User: The target is the YdhG-like domain-containing protein from Saccharospirillum salsuginis.

Target sequence: MGQLALDWYRQAYACGGDITEVMHDGQPTLCVEGAAFVYVDVFSAHANLGFFQGAELPDPSNLLEGKGRFMRHVKLRVGAEVDEAALRELILAAYDDVKTRLKLDADV

Starting nanobody, numbered sequentially like the target: QVQLQESGGGLVQAGGSLRLSCAASGSISSTYALTWYRQAPGKQREWVATMKYDGVPVYASSVEGRFTLSRDNAKNTVYLQMNSLKPEDTAVYYCNLYINKKSYWGQGTQVTVSS

Co-folded model of the target and the binder:
Amino acid sequence: MGQLALDWYRQAYACGGDITEVMHDGQPTLCVEGAAFVYVDVFSAHANLGFFQGAELPDPSNLLEGKGRFMRHVKLRVGAEVDEAALRELILAAYDDVKTRLKLDADV
Amino acid sequence: QVQLQESGGGLVQAGGSLRLSCAASGSISSTYALTWYRQAPGKQREWVATMKYDGVPVYASSVEGRFTLSRDNAKNTVYLQMNSLKPEDTAVYYCNLYINKKSYWGQGTQVTVSS
């Protein structure tokens, strides 16, 4: 279970050279300039790849779950197939989103 | 406007080594991120490793410690040194270049690892 989550977390980390890693509430979390965009949470039977602004992301393959105002996640299970191309696109979109939000905040 | 050419694939016995190359040509800036993927028959394309545009390599857990990325900026080429090869590394290896929110793909190079 941990290796599946680690590989997706690493792909998110690989999106840009400006990404930093922190521990947030015991969860590995990826940030750009202090703004969190992805976390990983590992359980005994599955892992969640979480998206802090998931509600604002394009999700044409309907990978995102969750009922929060902004937070969404993709549930990962060993042996369960996920559309890996769609998940990679979602991760790239999350990175682009956090970069865009930082630009808008700086301009205000 | 960007073309990628993989090379260096072949047949090798388990425990052996290969070095793959991905040469980029066309309208490319001096900085870019390059990713290796692989696809075995009947499986989805799998992430292998990424050379981030700042020169930091990141590897999938299945290849970490065995595969090494390097880059020659003068040749616009990224290399994937594959050591301690296993039969499960058998796949077509593709390079992918991500520039300005666009992906460019090469044609692929076959790697076959016999037991």

All structures and binding effects here are computed rather than measured.

Might the nanobody's V58L mutant be expected to bind the target more poorly?

Advisor: Yes, much poorer binding is expected. V58, in CDR2, rests against the target's helical residues R10 and A14, and with leucine no reliable binding arrangement emerges. The spot may suit valine's compact shape better than a longer side chain. V58 stays.

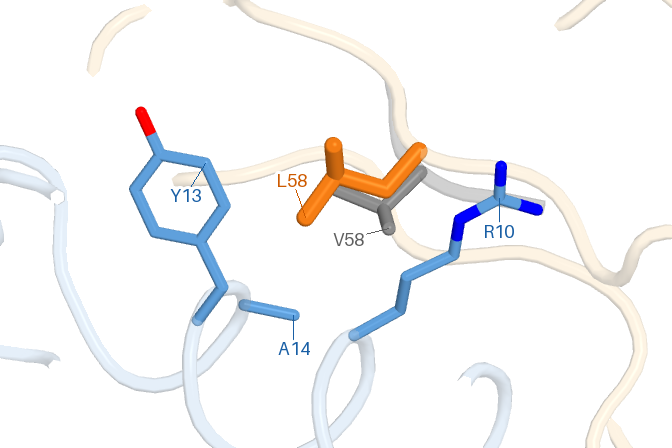
V58L near R10, Y13 and A14, with the old side chain gray, the new one orange and target residues blue. The close-ups each come from a single predicted structure, whose polar contacts are dashed; the text counts only contacts that most of the models share.

User: True or false: V58I with Y59S strengthens predicted binding.

Advisor: False; predicted binding gets far weaker, and the nanobody cannot be placed with confidence. Its Y59, also in CDR2, hydrogen-bonds to target R10 through the backbone, which serine could do too. A larger residue at 58 is again a suspect, though the substitutions are not separated. Both are dropped.

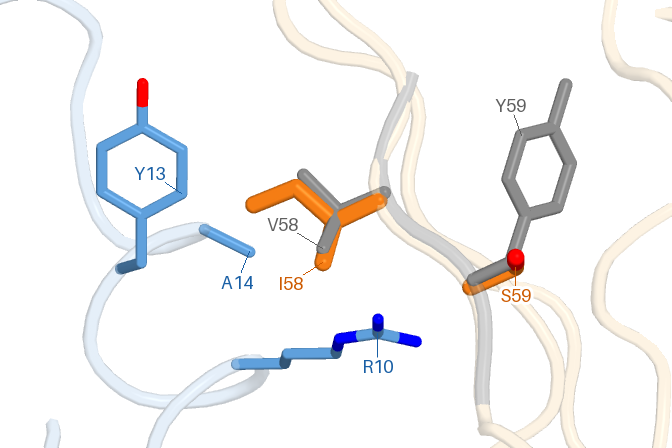
V58I and Y59S laid onto the parent's pose, near target R10, Y13 and A14.

User: True or false: the T50E, K101E mutant would outperform the parent sequence.

Advisor: False, it is predicted to underperform badly, with no dependable docking. T50 in CDR2 touches target A14, and K101 in CDR3 lies against target D96. Glutamate would put charge against a methyl group at the first site and beside a like charge at the second. Either could be costly, and neither is kept.

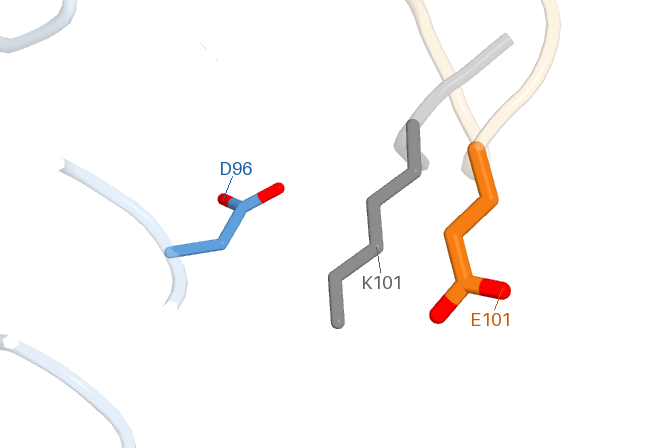
K101E laid onto the parent's pose, near target D96.

User: Does D54G favour binding or disfavour it?

Advisor: It strongly disfavours it in the prediction. D54 in CDR2 leans on the target's loop residue G17, whereas the mutant finds no convincing fit. Glycine removes the side chain and may make CDR2 too flexible. D54 remains.

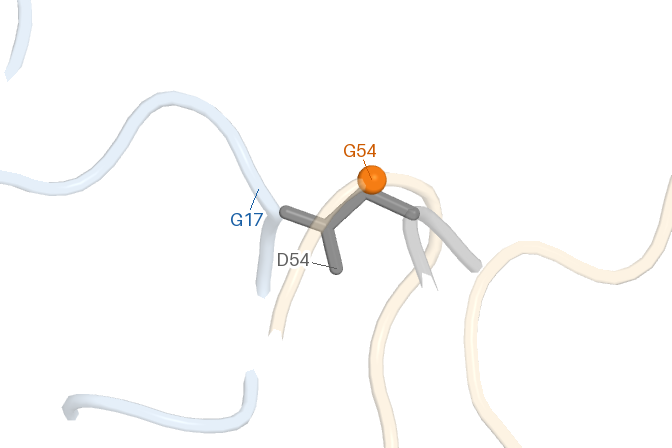
D54G laid onto the parent's pose, near target G17.

User: Might S29F with Y53T be expected to bind more poorly?

Advisor: No; it should bind far better. Position 29, in CDR1, has no lasting target contact before or after. Y53 in CDR2 covers target G16 and G17 and hydrogen-bonds to the G17 backbone, while threonine only grazes G17. The nanobody also loses hydrogen bonds from Q44 to E81 and from K52 to the Y13 backbone, plus K101's contact with D96. The contacts do not explain the gain, and neither substitution can take sole credit. This becomes the parent sequence.

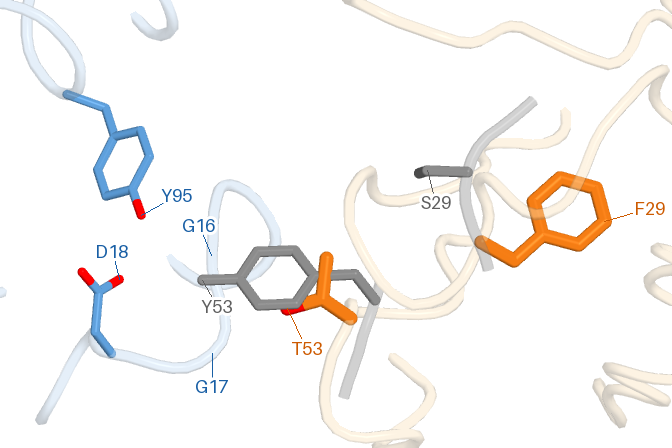
Y53T and S29F, with target G16, G17, D18 and Y95.

User: True or false: K52S strengthens predicted binding.

Advisor: False; it gets much weaker in the prediction, and the binding position becomes uncertain. K52 in CDR2 lies over target A14 and hydrogen-bonds to Y13 and the G16 backbone. Serine is probably too short to do these jobs together, so lysine stays.

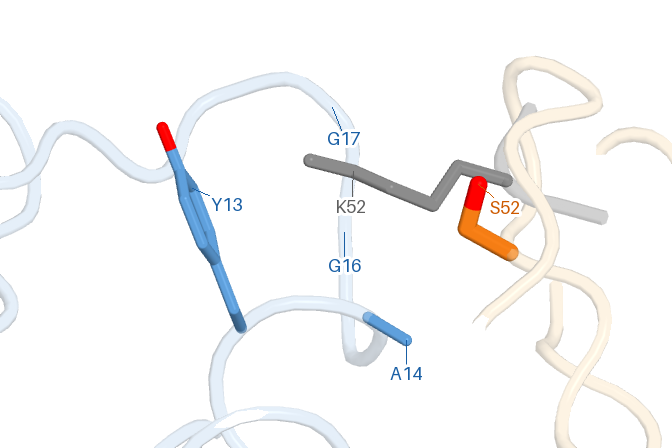
K52S near target Y13, A14, G16 and G17.

User: True or false: the Y98R mutant would outperform the parent sequence.

Advisor: True, it is predicted to outperform it. Y98 in CDR3 rests on the target's helical L92. Arginine keeps that contact and adds a salt bridge to D96, a turn along the helix. Nanobody K101 also returns to D96, although S61 loses a hydrogen bond to target Q3. A long side chain with a positive tip seems to suit a nonpolar residue next to an acidic one. Y98R joins the parent sequence.

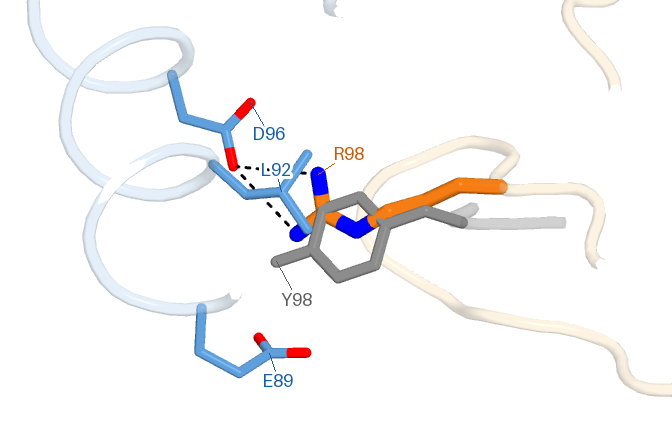
Y98R near target E89, L92 and D96.

User: Does R98Y with K101R favour binding or disfavour it?

Advisor: The prediction is that it disfavours it. Tyrosine still meets target L92 but gives up the D96 salt bridge, and R101 only brushes D96, though S61 regains its bond to target Q3. Undoing arginine at 98 plausibly explains the decline, leaving K101R's own effect unclear. The parent sequence stands.

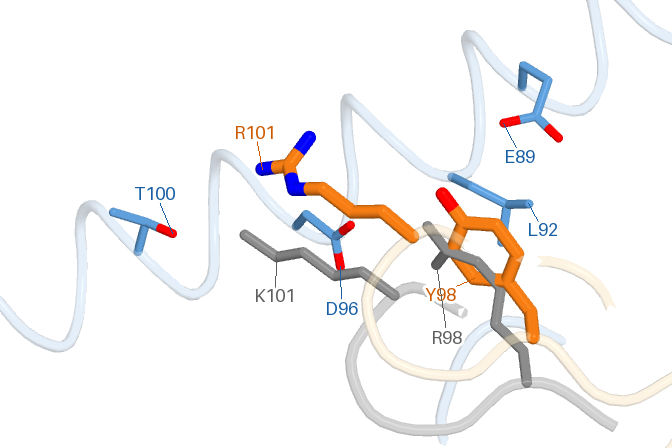
R98Y and K101R near target E89, L92, D96 and T100.

User: Might D54N with R98Y be expected to bind more poorly?

Advisor: Yes, poorer binding is expected. N54 sits more closely on target G17 than aspartate does in the parent, and Y98 keeps L92 and hydrogen-bonds to D96. But the salt bridge goes, along with K52's bond to target Y13 and K101's contact with D96. A neutral hydrogen bond may be an inadequate replacement for the charge pair. Neither substitution is kept.

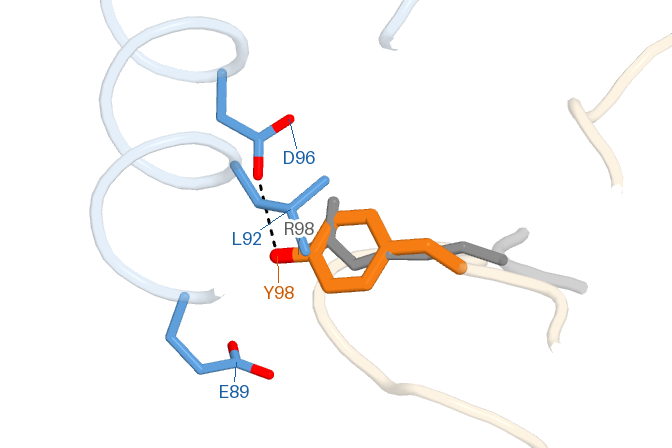
R98Y near target E89, L92 and D96.

User: True or false: T53S with R98E strengthens predicted binding.

Advisor: False; predicted binding drops sharply, with no trustworthy complex. T53 has only a glancing contact with target G17 to lose, whereas E98 would face target D96 with a like charge in place of the salt bridge. Repulsion is the likelier cause, though it is not isolated. Both are discarded.

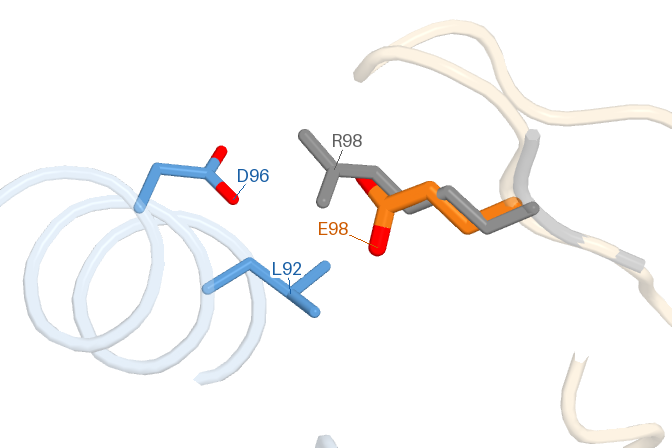
R98E laid onto the parent's pose, near target L92 and D96.

User: True or false: the T50S, K52L mutant would outperform the parent sequence.

Advisor: False, it is expected to fall far short, and its placement is unreliable. Serine lacks a methyl group that T50 may use against target A14. Leucine could offer nonpolar contact with Y13 and A14, but not K52's hydrogen bonds to Y13 and the G16 backbone. Either loss may matter, and the parent sequence is unchanged.

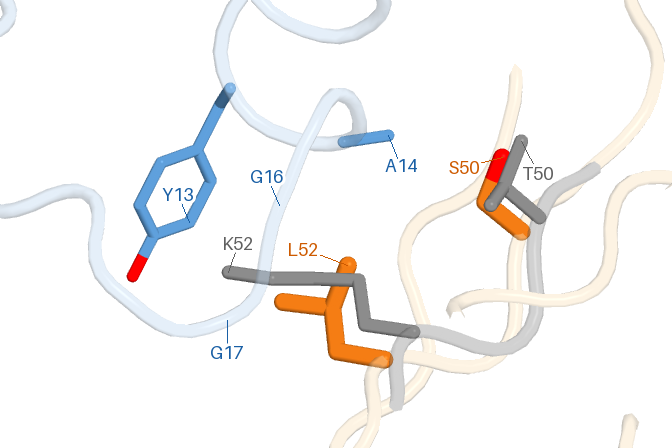
K52L and T50S near target Y13, A14, G16 and G17.

User: Does D54F with V58D favour binding or disfavour it?

Advisor: It heavily disfavours predicted binding, leaving no clear docked arrangement. V58 nestles among target R10, Y13 and A14, where aspartate might pair with the arginine but would bring charge into a largely nonpolar contact. F54 also adds a bulky ring where D54 just skims target G17. The blame cannot be divided, and both are dropped.

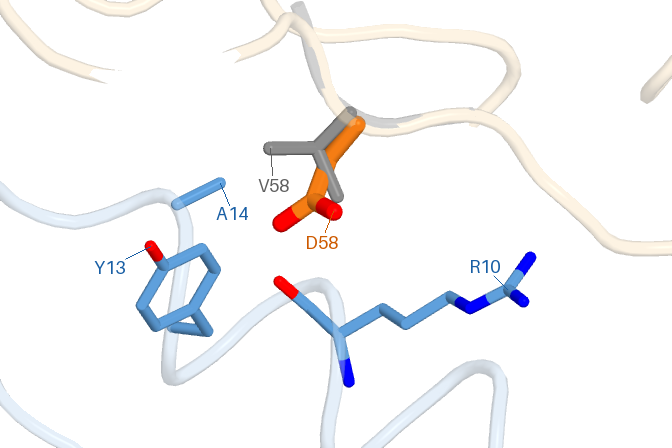
V58D laid onto the parent's pose, near target R10, Y13 and A14.

User: Might T53R with D54Y be expected to bind more poorly?

Advisor: Yes, far poorer binding is expected. R53 leaves target G17 for V108, and Y54 touches G17 as lightly as aspartate does. Nanobody S61 gains a hydrogen bond to Q3, but K52 loses both its bond and its packing with target Y13. The two large side chains may displace CDR2. Neither is carried forward.

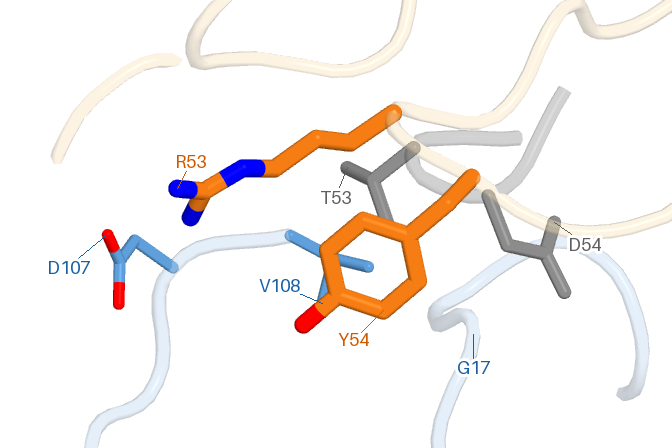
T53R and D54Y near target G17, D107 and V108.

User: True or false: K52F strengthens predicted binding.

Advisor: False; the modelled binding is much weaker, with no settled position on the target. Phenylalanine has bulk to lay against target Y13 and A14, but its ring cannot replace lysine's hydrogen bonds. Together with serine and leucine, this suggests that position 52 needs both reach and a polar tip. K52 stays.

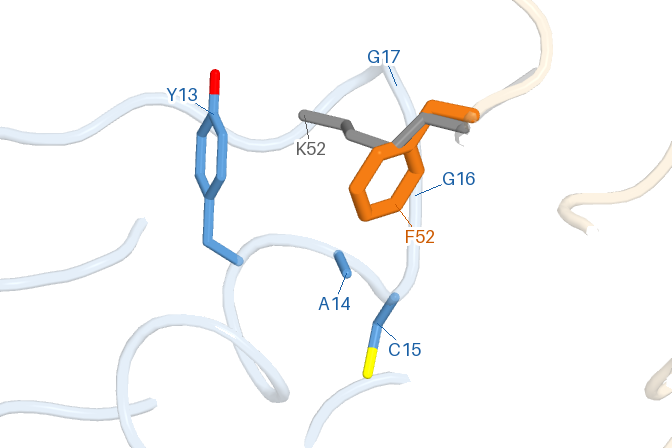
K52F laid onto the parent's pose, near target Y13, A14, C15, G16 and G17.

User: True or false: the I99Q, K101R mutant would outperform the parent sequence.

Advisor: True, it is predicted to do better. Position 99 in CDR3 makes no persistent target contact either way. R101 keeps lysine's contact with target D96 and adds hydrogen bonds to the D96 backbone and T100. Nanobody T53 gains a bond to the G17 backbone and S61 one to Q3, while K52 loses its bond to G16. Arginine's broad tip may help, now that R98 is present too, but I99Q could also contribute. Both enter the parent sequence.

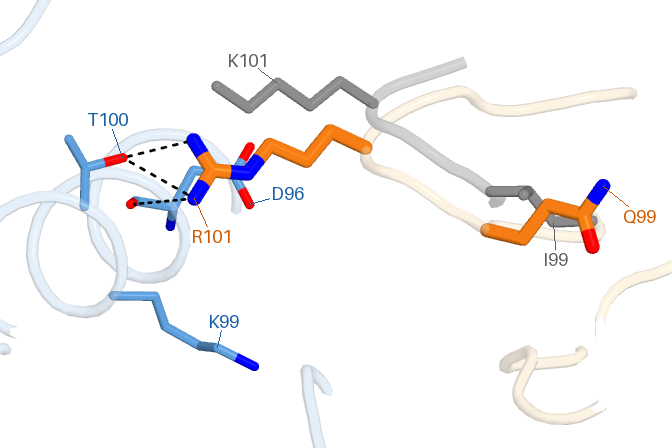
K101R and I99Q near target D96, K99 and T100.

User: Does R98H favour binding or disfavour it?

Advisor: It disfavours it, by prediction. Histidine keeps the contact with target L92 but loses the salt bridge to D96. It is shorter and mostly uncharged, which supports the idea that arginine's reach and charge matter here. R98 is retained.

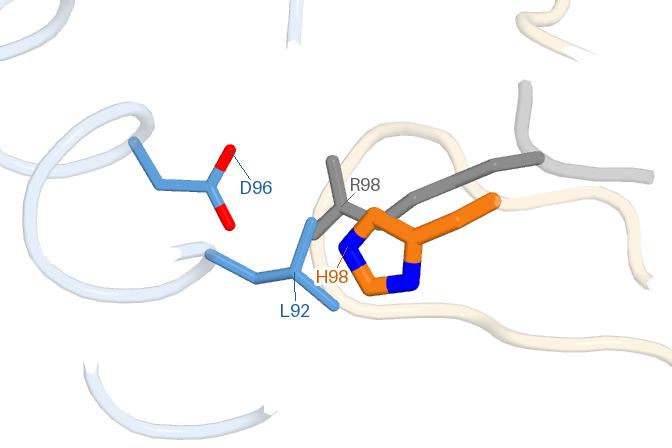
R98H near target L92 and D96.

User: Might K52R with Y59L be expected to bind more poorly?

Advisor: No; predicted binding is similar. R52 preserves the hydrogen bond to target Y13 and the packing on Y13 and A14, and also reaches G17, bonding to its backbone. L59 keeps the backbone bond to target R10, and W47 gains contact with target D7. Both substitutions appear to preserve the existing roles, but the extra contacts bring no clear benefit, so the parent sequence stays.

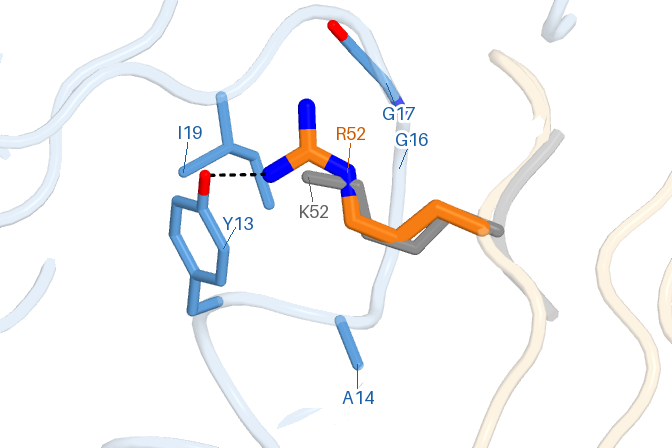
K52R near target Y13, A14, G16, G17 and I19.

User: True or false: T50L with Y59W strengthens predicted binding.

Advisor: False; binding is predicted to be far weaker, with no credible placement. Leucine may crowd target A14, where T50 sits. Tryptophan could still make the backbone bond to target R10, but its bulk might disturb CDR2. Their effects are not separated, and neither is kept.

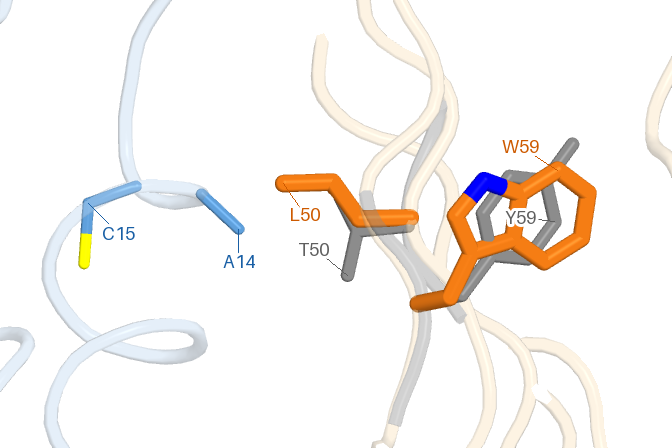
T50L and Y59W laid onto the parent's pose, near target A14 and C15.

User: Which design is best overall, and what does this target want from a binder?

Advisor: The best carries S29F, Y53T, Y98R, I99Q and K101R. It is predicted to bind far better than the starting nanobody, with a confidently modelled interface.

Final sequence: QVQLQESGGGLVQAGGSLRLSCAASGSIFSTYALTWYRQAPGKQREWVATMKTDGVPVYASSVEGRFTLSRDNAKNTVYLQMNSLKPEDTAVYYCNLRQNRKSYWGQGTQVTVSS

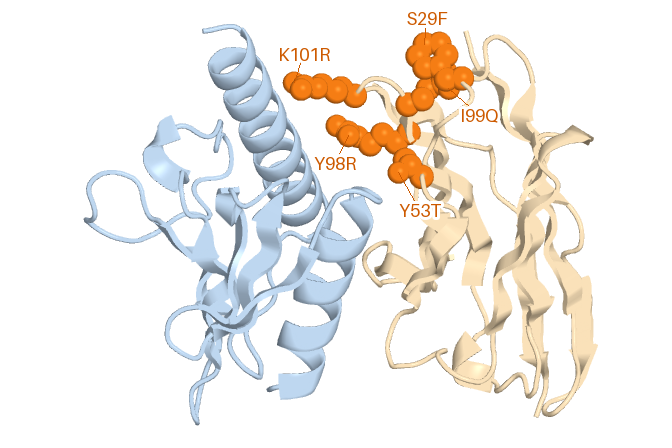
The final complex, target pale blue and nanobody pale orange, with side chains that differ from the start as orange spheres.

Against the target's R10, Y13 and A14, the predictions favour compact T50 and V58, plus a long, positive hydrogen-bond donor at nanobody position 52. Beside target G17 they favour T53, whose gain is shared with F29, and D54. Position 59 binds through its backbone and accepts leucine, at least alongside R52. At the target's L92, D96 and T100 they favour arginine at 98 and, in combination with Q99, at 101.

The framework completes the modelled interface, though none of it is varied: nanobody W47, S61 and E64 meet the target's Q3 to Q11 stretch, Q44 bonds to E81, V82 and E84, and Y37 rests on R88.

The predictions argue against enlarging position 58, putting a short or nonpolar residue at 52, placing glycine at 54 and giving up the salt bridge at 98. On the weaker evidence of paired substitutions, they also discourage replacing T50, adding bulk at both 53 and 54, and bringing acidic side chains near target D96.